The target is a bacterial universal stress protein.

Target sequence: MRVMLAIDGSECSKNALDHVAKRPWRKEDCFLIAHVVEPMPVDIGIAYVPNAYSQTDGAVAEAANALVAAALKELREALPEATLESRVAFGMVKAELVGIAKEWHADLMVMGSHGRKGFNRLLLGSVAEEVMKAAPCSVEIVKQH

Starting binder sequence: GEEEEEEEEEEEQLELLRRIFELFDELEGDEEIILHVKGFEEGGRIIFEFAILDSEDFSKPSEPEEIIEYFERRKRRRRQ

The two are predicted to dock like this:
Amino acid sequence: MRVMLAIDGSECSKNALDHVAKRPWRKEDCFLIAHVVEPMPVDIGIAYVPNAYSQTDGAVAEAANALVAAALKELREALPEATLESRVAFGMVKAELVGIAKEWHADLMVMGSHGRKGFNRLLLGSVAEEVMKAAPCSVEIVKQH
Amino acid sequence: GEEEEEEEEEEEQLELLRRIFELFDELEGDEEIILHVKGFEEGGRIIFEFAILDSEDFSKPSEPEEIIEYFERRKRRRRQ
Repeated sequence: MRVMLAIDGSECSKNALDHVAKRPWRKEDCFLIAHVVEPMPVDIGIAYVPNAYSQTDGAVAEAANALVAAALKELREALPEATLESRVAFGMVKAELVGIAKEWHADLMVMGSHGRKGFNRLLLGSVAEEVMKAAPCSVEIVKQH
Repeated sequence: GEEEEEEEEEEEQLELLRRIFELFDELEGDEEIILHVKGFEEGGRIIFEFAILDSEDFSKPSEPEEIIEYFERRKRRRRQ
């Protein structure tokens, strides 16, 4: 089974990661840890500084890479025989996660019930419809307190 | 006709999905709950299969109405 784990650094995504780490898997099961960096939703044009703009992009990429590296380390410790991969993508979360699932041939996508902005944006309204219709795989949502 | 009926059934499936996600989001409690969702195309429309899984066990797919009742009961219990 090819299992894609979508994370965003929230406690809920950490709980989903911990669930995957504890769950029984087969030796041939493969895992991909994916994180999507969204465009900044707030206009910051009133404080334009060209050098800060470049430094902000680099810092975002470094934080994203650190996030997936930490998650990968946890899974590698829990699942030492499993094949593990990680990926950072930039764009709209729905489109990027669905695209990664198709390209990587995921059988299952796992995510937390809440992200950085409360309930996971993939699960809201018409976005949920589009993800479930477009996703090539089952989706499991982990809720833990 | 047939095309209109298919669109009506698809909208019903999407409403079920939204309702189940909303109820799932409102759940409170101290135990892990996993919602499993699979979409597939049948007769030119999208059908969703749902299952509730807990951290110790896995259950078979359940009817959407049963899942809704389960979530609503848990919500009421927490109010007490």

Every structure and binding effect described here is computed, not measured.

The first mutant carries E28D, V37A, K38A and F48Y. In the starting binder, our initial reference, V37 and F48 rest against target M132, K38 lies on target S138, and E28 grazes target H145. Modeling suggests that the binder loses affinity with these substitutions. A37, A38 and Y48 keep the same partners and D28 grazes target R116, but binder H36 loses its hold on S138. The alanines may cover the target's strand less well.

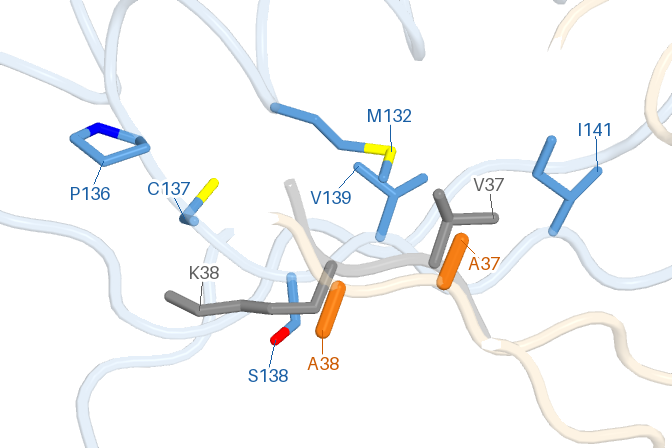
V37A and K38A near target M132, S138 and V139, with old side chains gray, new ones orange and target residues blue. The close-ups each come from a single predicted structure, whose polar contacts are dashed; only those that persist from model to model count as bonds in the text.

Next come F21L and I34V. Binder F21 sits against target L123, A128 and M132, and I34 against target H19, E140 and V142. With both in place, the binder appears to outbind the reference in the model, and it becomes the new reference. V34 keeps its partners, while L21 only brushes target L124 and I141. Smaller side chains may let the binder settle more comfortably, though the contacts show no obvious gain.

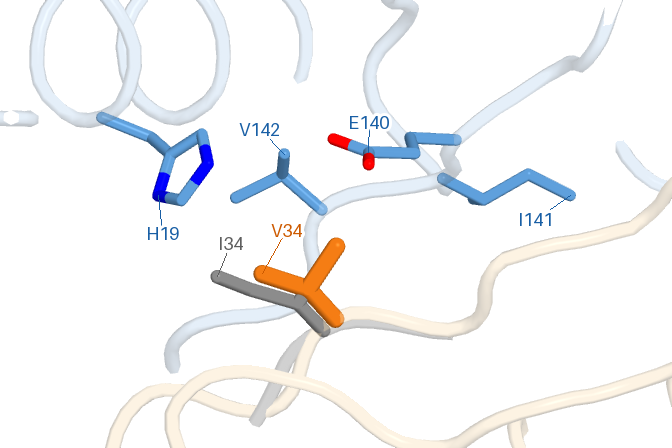
I34V beside target H19, E140 and V142.

L17A, L35A and F48W alter two residues that touch target M132, L17 and F48, along with L35, whose backbone pairs with target I141. This mutant is predicted to bind far more weakly than the reference. No reliable complex emerges. Trimming two leucines while enlarging an aromatic ring could upset the binder's hydrophobic core.

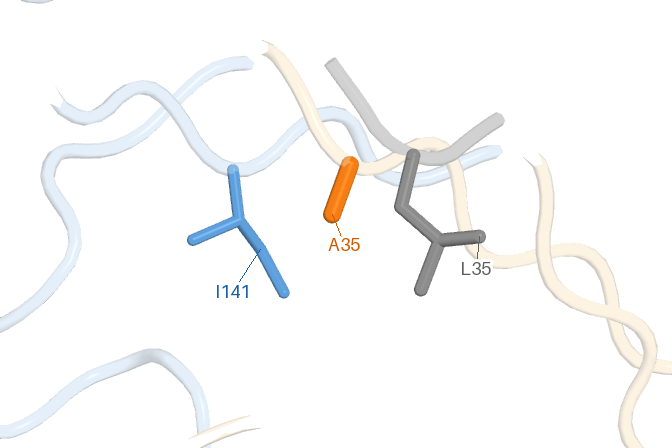
L35A near target I141.

Consider E10Y, F24L and K38D. Binder F24 lies on target I141 and K143, while E10 and K38 skim target K133 and S138, respectively. Modeling points to a loss of affinity. Y10 now leans on K133, L24 keeps its partners and D38 hydrogen-bonds to S138, but binder E32 loses its hydrogen bond to target H19. Leucine may fill the phenylalanine's space less completely.

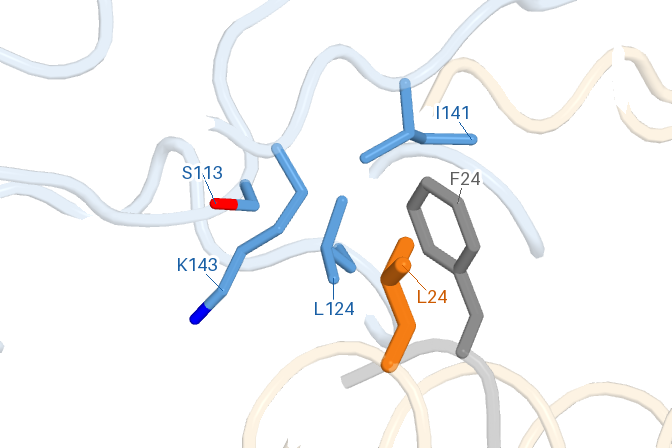
F24L beside target I141 and K143.

The next mutant combines L14F, L35P and D54S. Binder L14 grazes target E129 and K133, L35 pairs with target I141, and D54 has no lasting contact. With these in place, the binder is expected to fall far short of the reference. The model cannot place it with confidence. Proline is the natural suspect, since it lacks the backbone NH used in strand pairing.

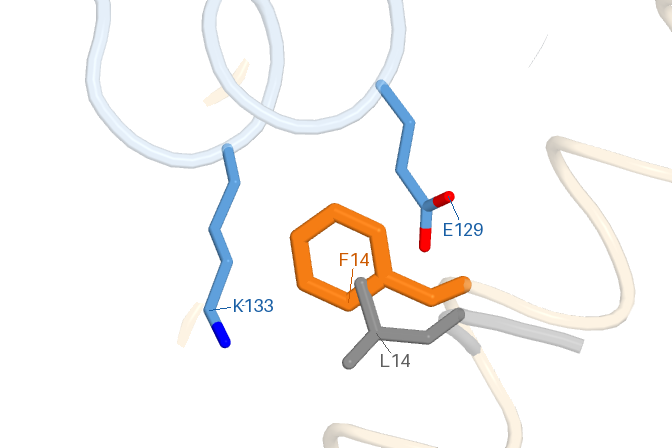
L14F near target E129 and K133.

G29P, H36R, K38R and S59F come together. The backbone of binder G29 hydrogen-bonds to target H145, H36 hydrogen-bonds to target S138 and E140, K38 skims S138, and S59 makes no steady contact. This mutant is predicted to bind more strongly and becomes the reference. R36 forms a salt bridge with E140 despite the nearby positive charge of target R23, R38 lies on S138, and P29 meets target K143. F59 stays clear of the target. The charge pair and a stiffer loop are plausible contributors.

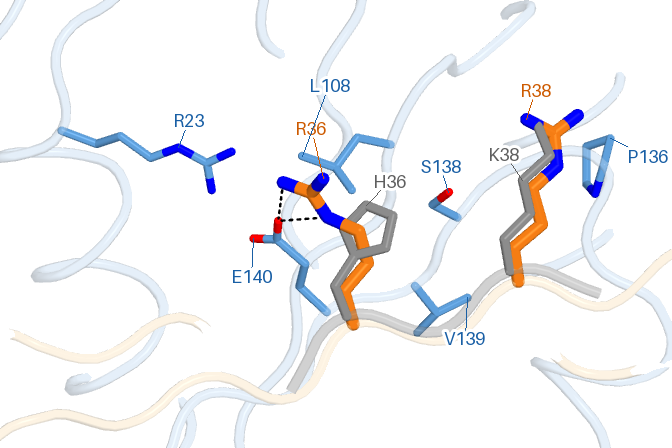
H36R and K38R near target R23, S138 and E140.

Now take E26W and F48Y. Binder E26 brushes target K143, and F48 rests on target M132 and K133. Modeling suggests a large drop in affinity. W26 finds no partner, Y48 keeps only M132, and binder L21 leaves that methionine. Both mutants containing F48Y fare poorly, so a hydroxyl may be unwelcome at this nonpolar patch, although it is never tested alone.

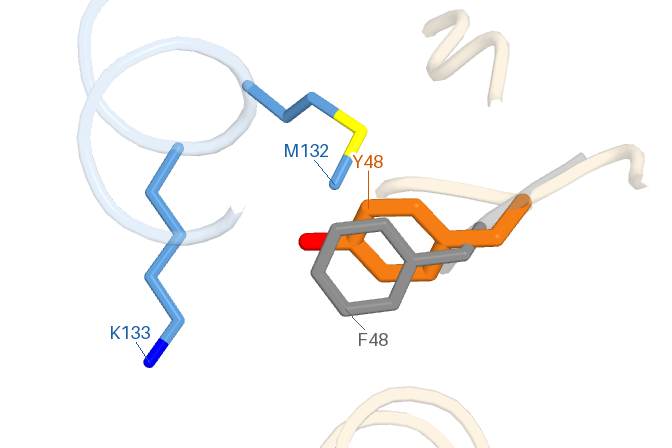
F48Y beside target M132 and K133.

In R18N, D25Q and V34Y, the old binder residues are well connected. R18 forms a salt bridge with target E129, D25 engages target H114, R121 and K143, and V34 lies on target E140 and V142. With the three substitutions, predicted binding falls far below the reference. N18 touches only target G125 and Q25 only target F119, while Y34 adds a hydrogen bond to target H19. Losing the salt bridges to E129 and R121 probably outweighs that addition.

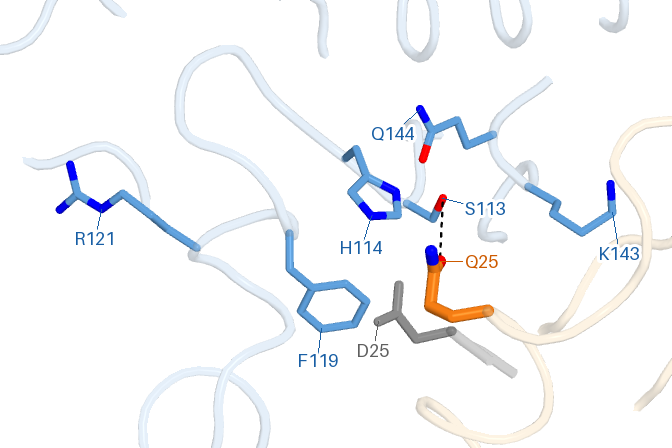
D25Q near target H114, F119, R121 and K143.

Next are E32I, I33L and E41R. Binder E32 contacts target H19, K22 and V142, I33 pairs with the backbone of target K143, and E41 has no steady partner. This mutant is computed to bind more strongly, and it is carried forward as the reference. I32 gives up polar bonds but still covers H19 and V142, L33 keeps the pairing, and R41 grazes target K133. Binder E31 now pairs with target H145. Isoleucine favors strands and may help extend the shared sheet.

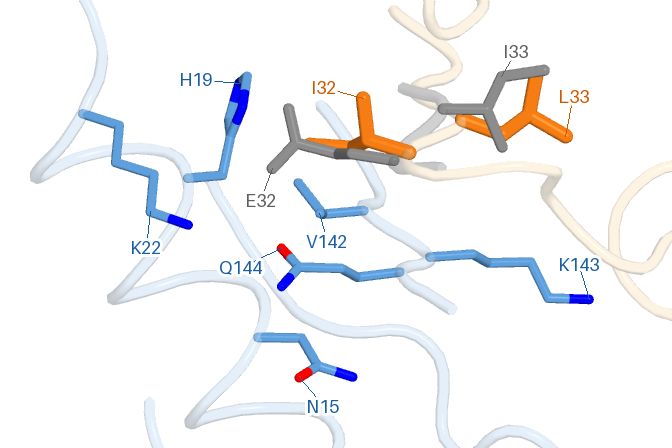
E32I and I33L near target H19, K22, V142 and K143.

G39P, I46L and F71M follow. Of these binder positions, only I46 touches the target, at K133. Modeling suggests a gain in affinity, making this mutant the reference. P39 settles against target A135, L46 eases away from K133, and M71 makes no contact. Proline may add a small nonpolar surface and restrain the backbone just beyond the paired stretch.

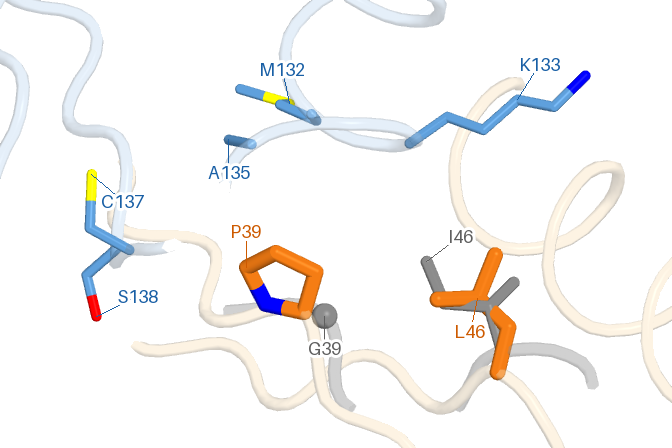
G39P and I46L near target K133 and A135.

E26Q and S62M involve a binder glutamate that skims target K143 and a serine with no steady contact. With both in place, the binder appears in the model to roughly match the reference, which stays unchanged. Q26 still skims K143 and M62 finds no partner, as might be expected of peripheral positions.

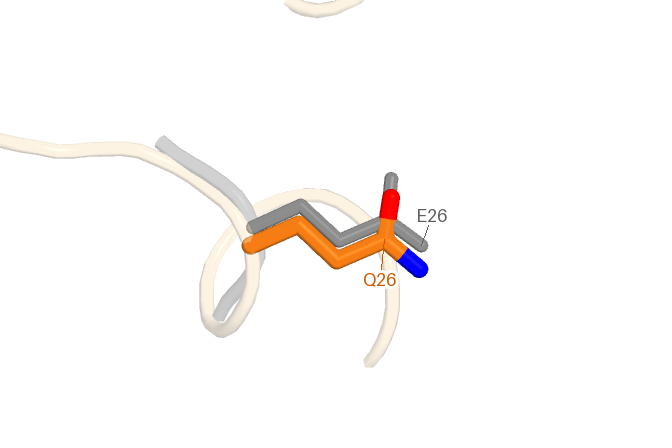
E26Q, with no target residue close enough to draw.

Another mutant carries D25Q, P29Y, R36L and L46D. Binder D25 hydrogen-bonds to target K143, P29 rests on target K143 through H145, R36 bridges to target E140, and L46 grazes target K133. It is predicted to bind far more weakly. Q25 and Y29 keep those contacts, but L36 cannot form the salt bridge, D46 leaves the target, and binder F48 loses target M132. The missing charge pair and an aspartate beside a hydrophobic cluster may both cost affinity.

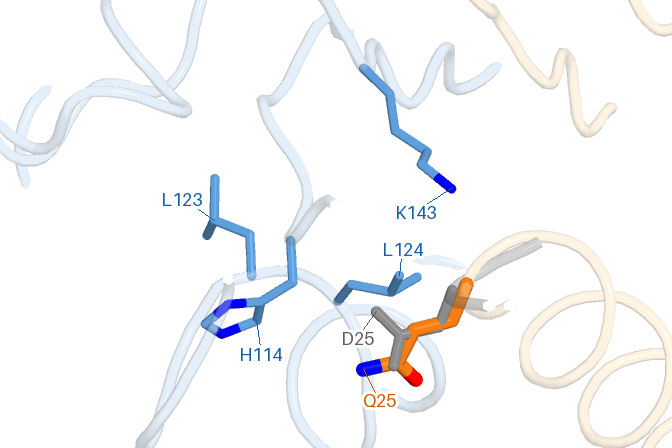
D25Q near target H114, L124 and K143.

G1P, L16N and D54E all change binder residues that lack steady target contacts. Modeling indicates a large loss of affinity. The new residues make no contacts either, so the interface offers no explanation. Asparagine is a poor helix former, and L16N might destabilize the helix that faces the target.

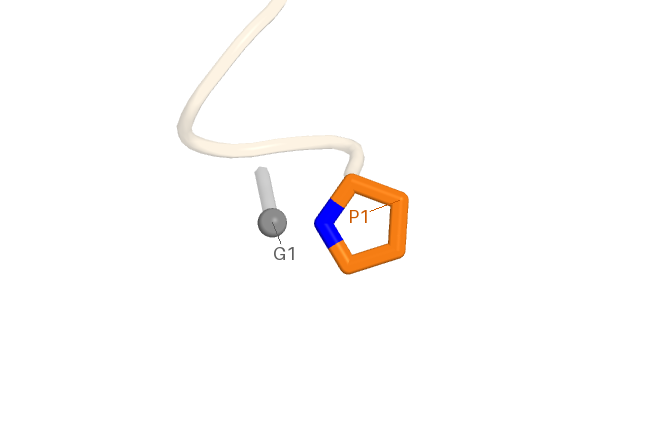
G1P, with no target residue near enough to show.

Consider L14Y, R36D, P39F and L53N. Binder L14 touches target K133, R36 bridges to target E140, P39 rests on target A135, and L53 brushes target H19. With these substitutions, the binder is expected to underperform the reference by a wide margin. Its position shifts: Y14 and F39 reach target M132, while binder L17 loses it and N53 touches nothing. D36 bridges to target R23 but faces the like charge of E140. Repulsion and added bulk may together displace the helix.

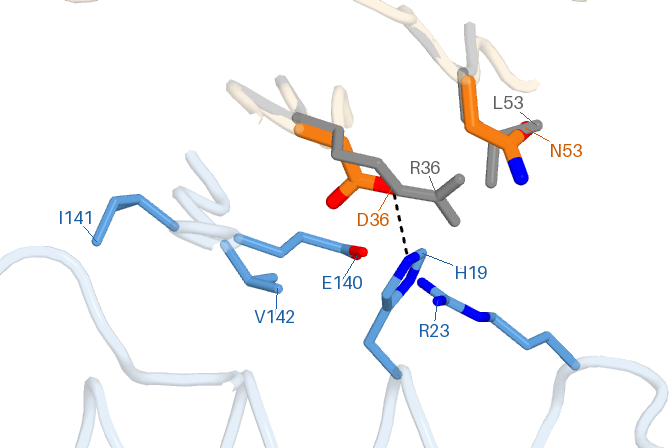
R36D and L53N near target H19, R23 and E140, with the old binder laid onto the new pose.

F24N, R38M and P39V replace the binder's ring on target I141 and K143, its light touch on target S138, and its contact with target A135. This mutant is predicted to bind much more weakly. No dependable binding arrangement is found. A small polar asparagine is probably a poor stand-in for phenylalanine against I141.

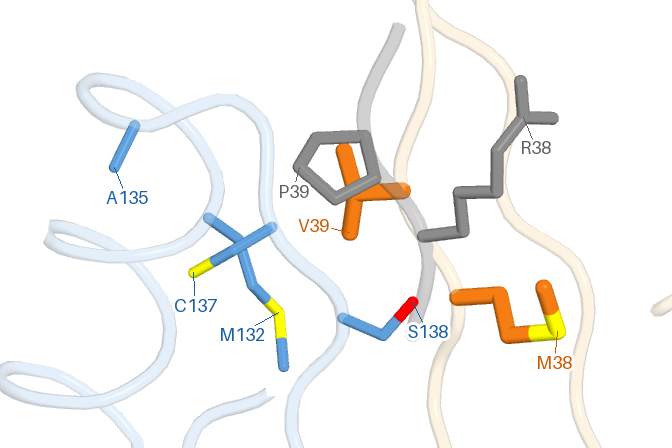
P39V and R38M near target A135 and S138.

In L14Y, D25S and L33W, binder L14 starts on target K133, while D25 and L33 make backbone hydrogen bonds with target K143. Modeling suggests reduced affinity. These contacts all survive, yet binder E31, I32 and F48 lose target H145, V142 and M132, respectively. The larger rings may nudge neighboring residues out of place.

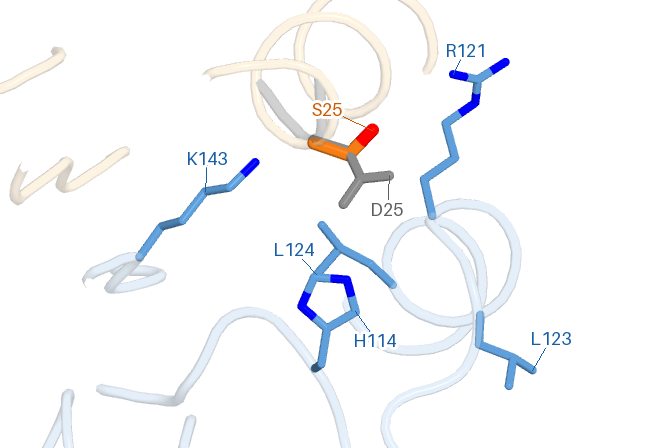
D25S near target H114, R121 and K143.

Next come F24Y, I32L, L33Q and L35A. Binder F24 lies on target I141 and K143, I32 covers target H19 and V142, and L33 and L35 pair with the target's strand. With these in place, modeled binding is far weaker than the reference's. The pairing persists, but L32 merely grazes K143, and Y24 trades packing on I141 for a hydrogen bond to its backbone. Backbone pairing seems insufficient without the surrounding nonpolar side chains.

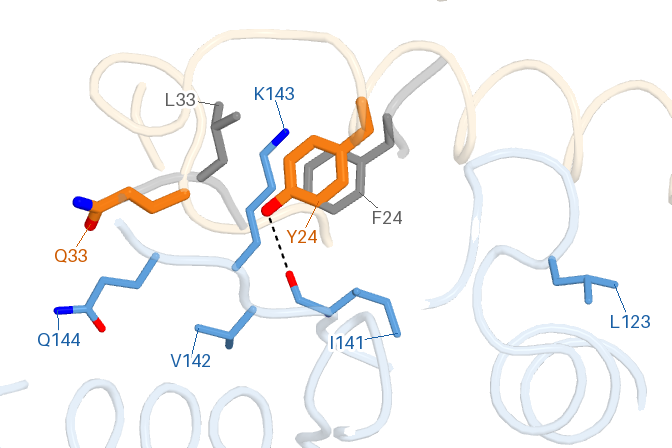
F24Y and L33Q near target I141, V142 and K143.

L35I, V37I, R38Q and L46F alter binder L35 and V37, which pair with target I141 and V139, and R38 and L46, which skim target S138 and K133. This mutant is computed to bind far more weakly. The pairing holds, I37 adds contact with I141, Q38 hydrogen-bonds to S138, and F46 leans on K133. However, binder L17 and R18 no longer lie against target E129, suggesting that extra bulk pushes the helix aside.

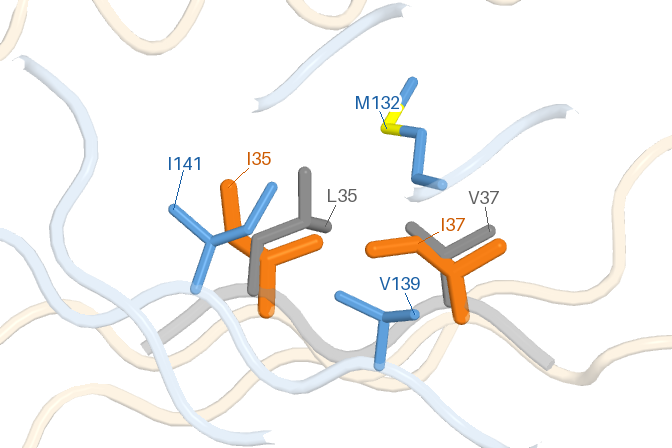
V37I and L35I near target M132, V139 and I141.

The best design overall carries F21L, G29P, E32I, I33L, I34V, H36R, K38R, G39P, E41R, I46L, S59F and F71M. It is predicted to bind far more strongly than the starting binder, with a confidently modeled interface.

Final binder sequence: GEEEEEEEEEEEQLELLRRILELFDELEPDEILVLRVRPFREGGRLIFEFAILDSEDFFKPSEPEEIIEYMERRKRRRRQ

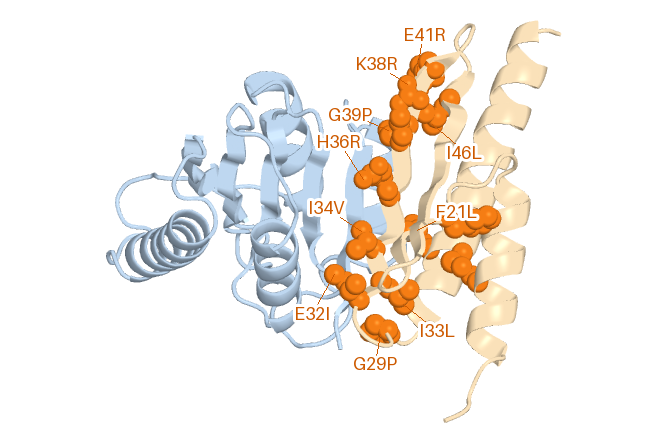
The final complex, with the target pale blue, the binder pale orange and side chains that differ from the start as orange spheres.

Because substitutions come in groups, preferences at single positions remain inferences. The predictions favor a binder strand whose residues 31, 33, 35 and 37 pair with target H145, K143, I141 and V139. Along it, they favor branched nonpolar residues at 32 and 34 over target H19 and V142, arginine at 36 for target E140, and prolines at 29 and 39, outside the pairing. Target M132 is best surrounded by binder L17, L21, V37 and F48. On the binder's helix, the favored set also includes R18 for target E129, F24 for target I141 and K143, and aspartate at 25.

The predictions argue against proline within the paired strand, alanine at 17, 35 or 37, and polar replacements at 24, 46 or 48. They also disfavor removing the positive charge at 18 or 36 and adding bulk at 14, 33 or 46. Even binder residues that never touch the target deserve care, since they may support the fold that presents this interface.